**Scientist:** A histidine flanked by valines and charged residues marks this site on a response regulator transcription factor from Solirubrobacterales.

The target reads: MATRILIVEDDPDLRDAMSAALTADGHVVDACGSGSSALEALAEGAHRLVLLDVGLGAGLDGIEVCRRLRRADDDAYIMMITARGGEPDIVLALEAGADDYVTKPVGVTELRSRVRAALRRLGPSPAVAGSPSRTTGRPETLEHAGLSLDPTRRTAEVDGIVLELTRSEFAVLEELLRAGGAVRSRMELTRAIYGDDAYRDPRNVDVHLHHLRQKLDEAGGDPAWLVTVRGAGYRLGR

The starting minibinder, 80 residues long, reads: MRKEIKKELKEIIKKESKEYNRSSEIAIDLLVSEFEEKKKEGKPMTKEDIEDLLKERNIEGKEGTGKLSQKILELFEKYS

Modelled complex:
């Protein structure tokens, strides 16, 4: 079954170039030029991956599109693409619920590679039973105090209250739980999120930890369970 | 106490740094986390600890990072 991809980009030449590249790789590609068109397309389609430009002209920007998708419980993989790559912009995109963030210019080869990596992380649809993309051979529930995480089902709870985690937040939390209180460097956590082949600024892990702390607090857990070890990374504390 | 420390730290950074943005919010969480861990270990936060973290997140004080870090240190000493 072909994967449906939505491209949201107001520059028609760039939109066409990205669409052509991904169609050549065998994907089903829809494209639109505005945030409102994107929301309409997503309401009607079953897109698993969204390439979303932050700067979409005068209407809804990509950050707001992302927020609306996440409020509607849409779990599409969202890759933000933008000319602005400063840390505050990256934090804003990840805070809105994006899974990945890349800056322009992005070459066709890099775009195709990142899309392939994202689709590998998505795995088969939830309607297809079995392995949700991890073949670790560890179907066990991971626990720490009141926190419970099931890697097979990709679910997380605090004392029975569901944590709504992004894929990246889940990957960070899983890695810290498997470490059993040992420190994990930002680079190790980055590899847990994106795999060995993808370089990202390792400081993006701090964004995911910030959001994890917020979600733990909201669910009645303890943000202090996530311990910063300056210069070394993060660990679970008591 | 954690909420109180975060609120006061946020006010210090809003008032004394050149810019307040999402990186500032990340820095606040990191600073509080390190303070709490050091307090559990019976160790003080140092000015150098604070300055290193502010520099890592590109947070600069309006009148220099040394003055900003000193105000943050005084806050942590209050709650020690």
């Amino acid at each position: 079954m072909a994967t449906r991809i939505l491209i949201v980009e107001d520059d028609p030449d760039l939109r066409d170039a990205m669409s052509a590249a991904l169609t050549a790789d065998g994907h089903v590609v829809d494209a639109c030029g505005s945030g409102s068109s994107a929301l309409e397309a997503l309401a009607e389609g079953a897109h698993r991956l969204v390439l979303l430009d932050v700067g979409l002209g005068a209407g809804l920007d990509g950050i707001e599109v992302c927020r609306r998708l996440r409020r509607a419980d849409d779990d599409a993989y969202i890759m933000m693409i933008t000319a602005r790559g400063g840390e505050p912009d990256i934090v804003l995109a990840l805070e809105a619920g994006a899974d990945d963030y890349v800056t322009k210019p992005v070459g066709v080869t890099e775009l195709r590679s990142r899309v392939r990596a994202a689709l590998r992380r998505l795995g088969p649809s939830p309607a297809v039973a079995g392995s949700p993309s991890r073949t670790t051979g560890r179907p066990e529930t991971l626990e720490h105090a009141g926190l419970s995480l099931d890697p097979t089902r990709r679910t997380a709870e605090v004392d029975g209250i569901v944590l709504e985690l992004t894929r990246s937040e889940f990957a960070v939390l899983e890695e810290l739980l498997r470490a059993g209180g040992a420190v994990r460097s930002r680079m190790e956590l980055t590899r847990a999120i994106y795999g060995d082949d993808a370089y990202r600024d390792p400081r993006n892990v701090d964004v995911h930890l910030h959001h994890l702390r917020q979600k733990l607090d909201e669910a009645g857990g303890d943000p202090a369970w996530l311990v910063t070890v300056r210069g070394a990374g993060y660990r679970l504390g008591r | 106490m954690r909420k109180e420390i975060k609120k006061e730290l946020k006010e210090i950074i809003k008032k004394e740094s050149k810019e307040y943005n999402r990186s500032s919010e990340i820095a606040i969480d990191l600073l509080v986390s390190e303070f709490e861990e050091k307090k559990k270990e019976g160790k003080p936060m140092t000015k150098e600890d604070i300055e290193d973290l502010l520099k890592e997140r590109n947070i600069e004080g309006k009148e220099g990072t040394g003055k900003l870090s000193q105000k943050i240190l005084e806050l942590f000493e209050k709650y020690s």

What are we judging substitutions by?

**Colleague:** Every structure and every effect on binding comes from computation rather than measurement. Each mutant is compared with the template, meaning the best design so far.

**Scientist:** Should I26S with D29L be avoided?

**Colleague:** Yes, predicted binding drops. On binder helix 2, I26 rests against target V91 and H210, and D29 hydrogen-bonds to that histidine. Serine offers less nonpolar surface and leucine cannot make the bond, but the mutant cannot be placed reliably, so either could be responsible.

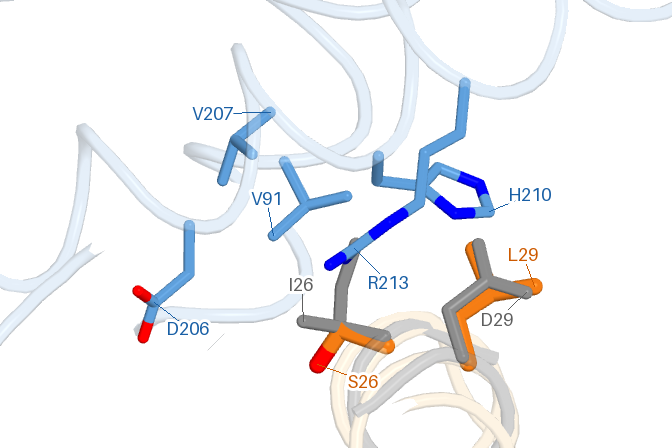
I26S and D29L laid onto the earlier pose near target V91 and H210, with old side chains gray, new ones orange and target residues blue. Throughout, dashed lines are the polar contacts of just the one model drawn; a bond that most other predictions lack is treated as absent in the text.

**Scientist:** Can you tell me whether R22F with R57W improves affinity?

**Colleague:** Yes, predicted affinity improves, and this becomes the template. On helix 2, F22 gives up arginine's salt bridge to target E95, escapes the like charge of R67, and reaches V207, H210 and H211. On helix 3, W57 trades salt bridges with target E87 and D206 for contact with V91, R203, D206 and V207. Covering the valines with rings plausibly outweighs the lost charge pairs, though neither substitution earns the credit alone.

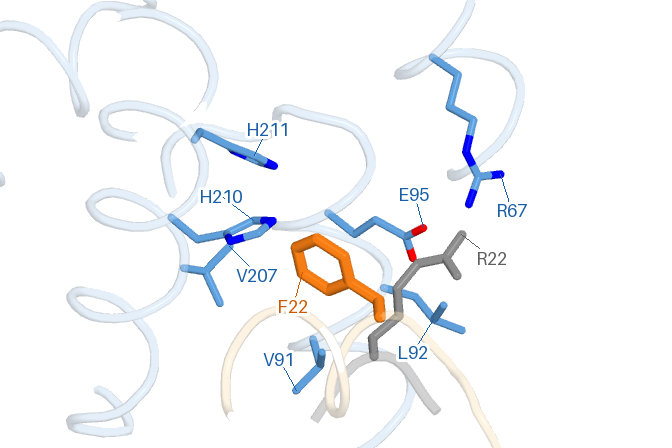
R22F among target V91, E95, V207 and H210.

**Scientist:** Does I26V make it a weaker binder?

**Colleague:** No, a stronger one in the prediction, so V26 is carried forward. It stays against target H210 and shifts from V207 to D206. A shorter, still nonpolar side chain may fit better here.

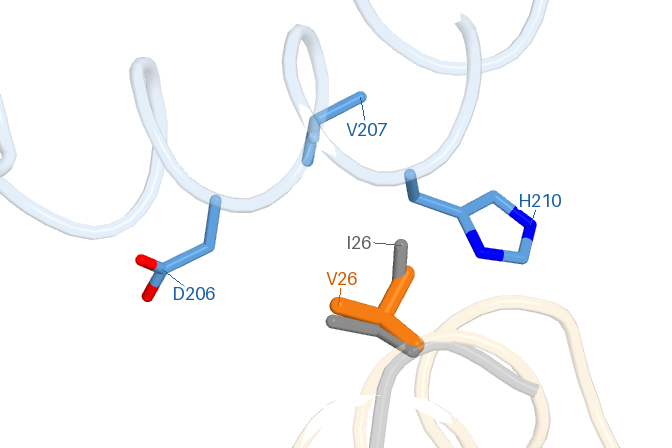
I26V beside target D206, V207 and H210.

**Scientist:** Is the L53I mutant likely to gain or lose affinity?

**Colleague:** Likely neither; predicted affinity holds. This helix 3 leucine has no lasting target contact. Isoleucine reaches target R230 without evident benefit, so L53 stays.

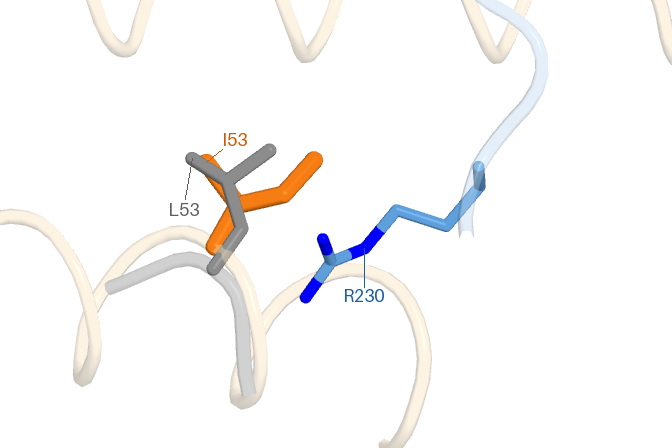
L53I near target R230.

**Scientist:** If the template acquires L30I and K40Y, which way does binding move?

**Colleague:** Upward, by the prediction, and both helix 2 substitutions are kept. Position 30 still meets target D206 but leaves Y234. Y40 lies against target R238, where lysine had no steady partner, and binder E37 gains a salt bridge to that arginine. Replacing a positive charge near it may help, but the substitutions' effects are not separated.

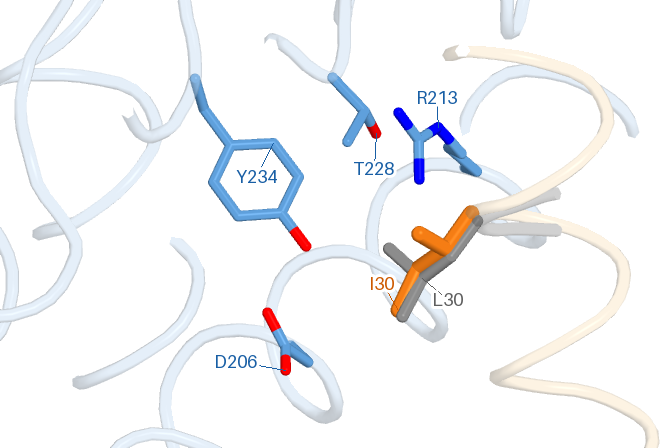
L30I with target D206 and Y234.

**Scientist:** Could S33L give the binder a tighter hold?

**Colleague:** No, the modelled hold is far looser. S33, on helix 2, hydrogen-bonds to target R213 and to both the side chain and backbone of T228. Leucine loses those bonds and leans on R213, P223 and A224, while binder V26 and I30 come away from target D206. The spot appears to need something small and polar.

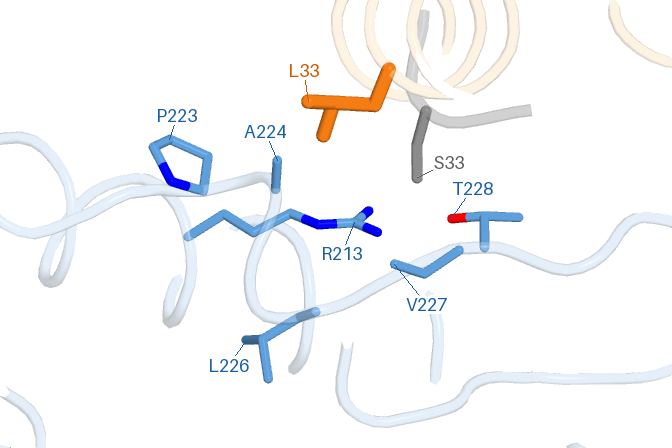
S33L among target R213, P223, A224 and T228.

**Scientist:** Should D52Q be avoided?

**Colleague:** Not necessarily; it is predicted to be neutral. D52, on helix 3, only grazes target R230. Glutamine hydrogen-bonds to it, but such a bond may merely replace one with water. The template keeps D52.

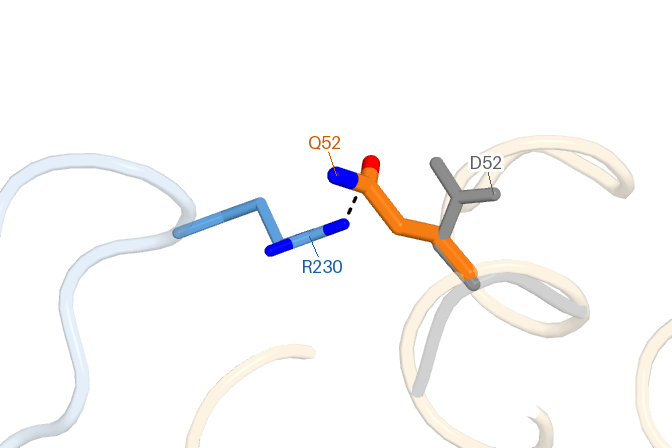
D52Q near target R230.

**Scientist:** I'd like to know whether E34L with W57K improves affinity.

**Colleague:** No, computed affinity drops sharply. L34, on helix 2, keeps the contact with target R230 and adds T228. K57 forms a salt bridge with target D206, but sits near positive R186 and loses tryptophan's cover of R203 and V207. Binder F22 also leaves target V91. The missing ring is a plausible cause, though E34L may contribute.

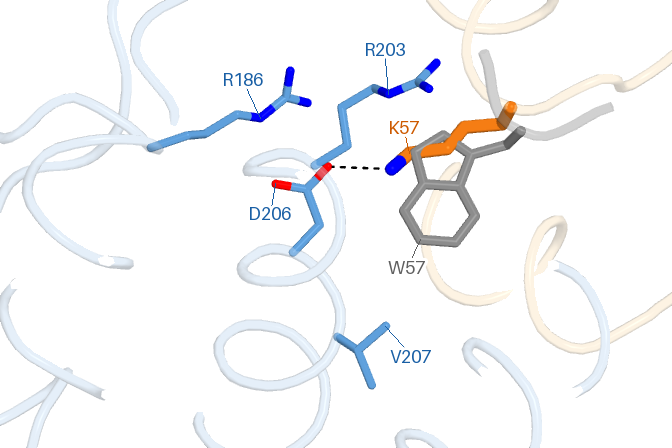
W57K among target R186, R203, D206 and V207.

**Scientist:** Does L53V weaken the binder?

**Colleague:** No, predicted binding is about unchanged, and L53 stays. Valine settles against target R230, which leucine only brushes. As with isoleucine, that contact seems to add little.

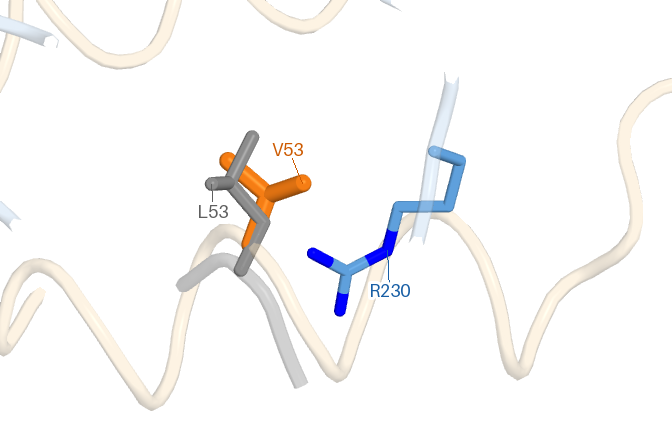
L53V beside target R230.

**Scientist:** Assess I30L with D49H: a likely gain or loss?

**Colleague:** A loss of affinity is predicted. L30 keeps target D206 and regains Y234, while position 49, on helix 3, hardly reaches target R230 either way. This hints that position 30 prefers isoleucine, but the contacts don't explain the loss, and histidine may share the blame.

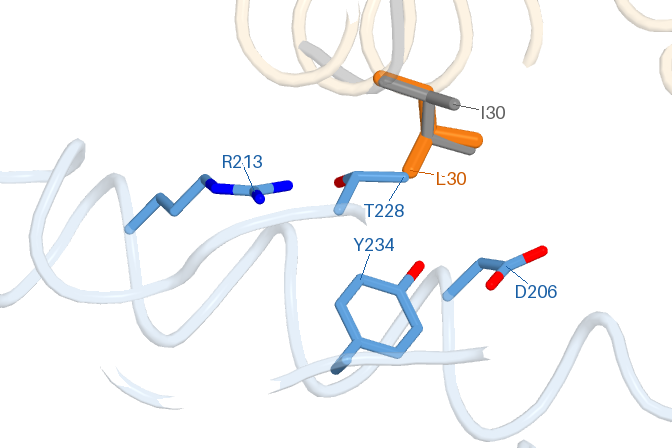
I30L with target D206 and Y234.

**Scientist:** Suppose the template acquires F22P. Where does binding go?

**Colleague:** Downward, the prediction says. Phenylalanine spans target V91, E95, V207 and H210, whereas proline reaches only L92. Proline also lacks the backbone NH used in helical hydrogen bonds, so it may disturb helix 2.

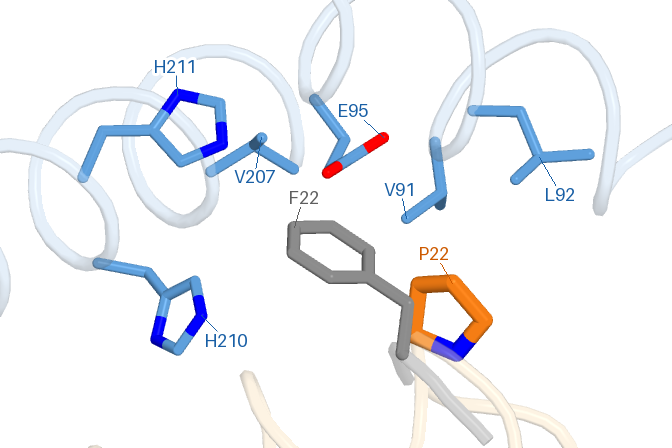
F22P near target V91, L92, V207 and H210.

**Scientist:** Could R2L with Y40R tighten the hold?

**Colleague:** No, the expected hold stays similar, and neither is kept. On helix 1, L2 sheds a like charge near target R213 but loses P223 and A224. R40 gives up tyrosine's contact with target R238 and approaches positive R235, while binder E37 loses its bridge to R238. Relief and losses may cancel, or both positions may matter little.

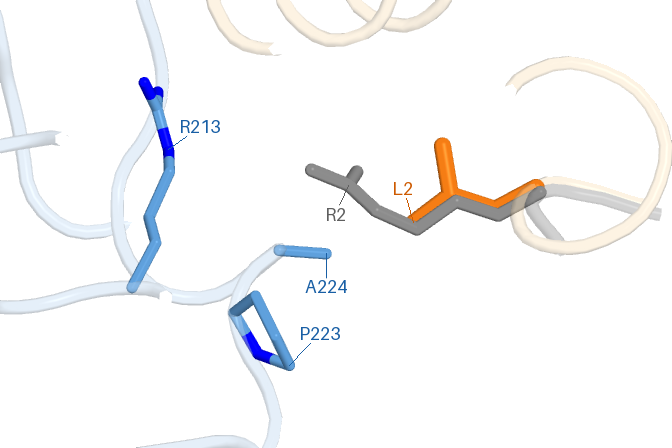
R2L near target R213, P223 and A224.

**Scientist:** Should W57M with E60Y be avoided?

**Colleague:** Yes, predicted binding falls steeply. Binder loop position 60 has no steady target contact before or after. Methionine only skims target R203, where tryptophan covered R203, D206 and V207. Hydrogen bonds from binder S33 to target T228 and from binder E56's backbone to target R203 also go. This again points to the ring, without isolating it.

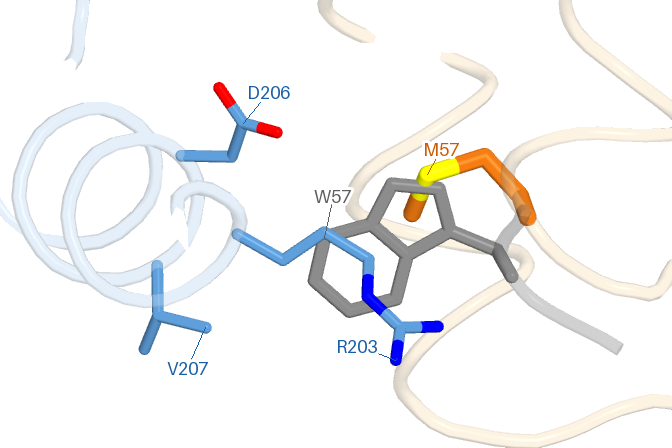
W57M beside target R203, D206 and V207.

**Scientist:** Can you say whether R2F with D52H improves affinity?

**Colleague:** No, computed affinity is steady, so the template stands. F2 keeps target P223 and A224 without the like charge near R213, and H52, like aspartate, scarcely meets target R230. Even a new salt bridge from binder K3 to target D217 brings no clear net gain.

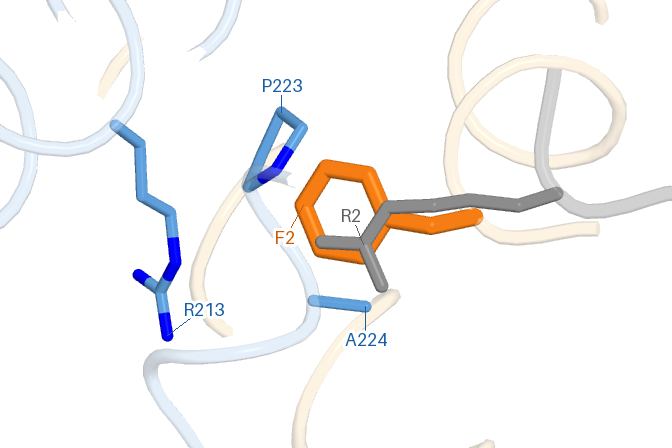
R2F with target R213, P223 and A224.

**Scientist:** Does I30F make it a weaker binder?

**Colleague:** Yes, far weaker in the prediction. Isoleucine touches target D206; phenylalanine adds R213 and Y234, but binder V26 loses D206. The ring may be too bulky, unseating its neighbour while gaining contacts itself.

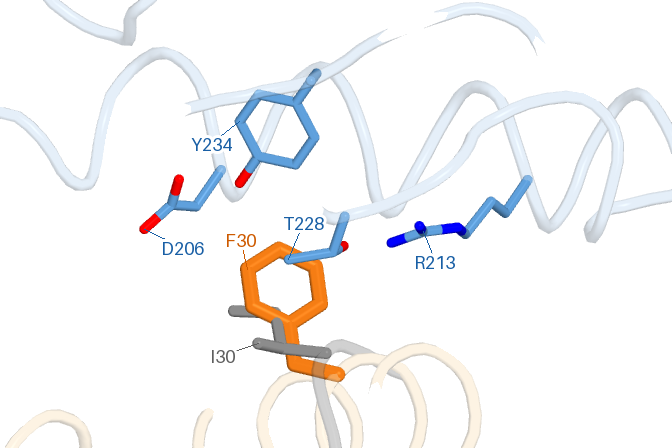
I30F among target D206, R213 and Y234.

**Scientist:** Is D29Y with I30M likely to gain or lose affinity?

**Colleague:** A large loss is predicted. In the template, D29 hydrogen-bonds to target H210 and lies against R213, while I30 meets target D206. The mutant has no trustworthy placement, so crowding and loss of that bond are only possible explanations.

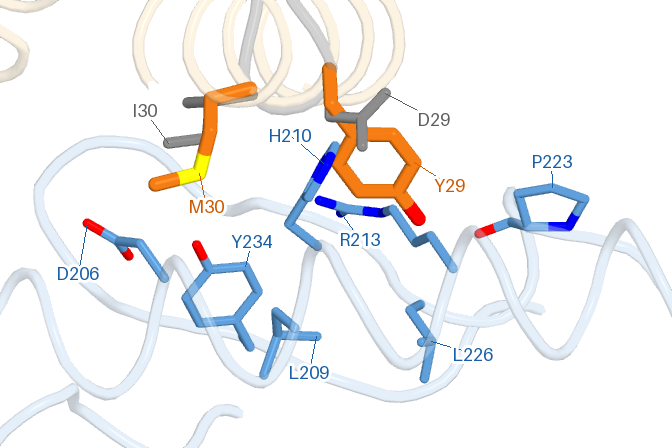
D29Y and I30M laid onto the earlier pose near target D206, H210 and R213.

**Scientist:** Which design comes out best overall?

**Colleague:** The one carrying R22F, I26V, L30I, K40Y and R57W. It is predicted to bind far better than the start, with a confidently modelled interface.

Its sequence is: MRKEIKKELKEIIKKESKEYNFSSEVAIDILVSEFEEKKYEGKPMTKEDIEDLLKEWNIEGKEGTGKLSQKILELFEKYS

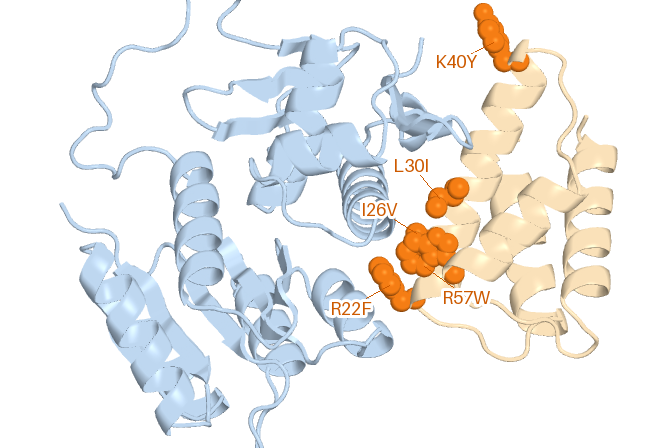
The final complex, with the target pale blue, the binder pale orange and side chains that differ from the start as orange spheres.

**Scientist:** So what does this target want from a binder?

**Colleague:** The predictions favor aromatic rings at binder positions 22 and 57, covering the target patch around V91, R203 and V207. They favor compact, branched V26 and I30 against target D206, and small hydrogen-bonding side chains nearby: D29 for target H210, and S33 for target R213 and T228.

Around that core, binder E37 pairs with target R235 and R238, and binder E56 with target R186, though neither is varied. Binder Y40 adds a contact of uncertain worth, and positions 2, 52 and 53 appear tolerant.

The predictions argue against proline at 22, phenylalanine at 30 and leucine at 33. From paired substitutions only, they also discourage replacing D29 with a bulky side chain or trading the W57 ring for a flexible one.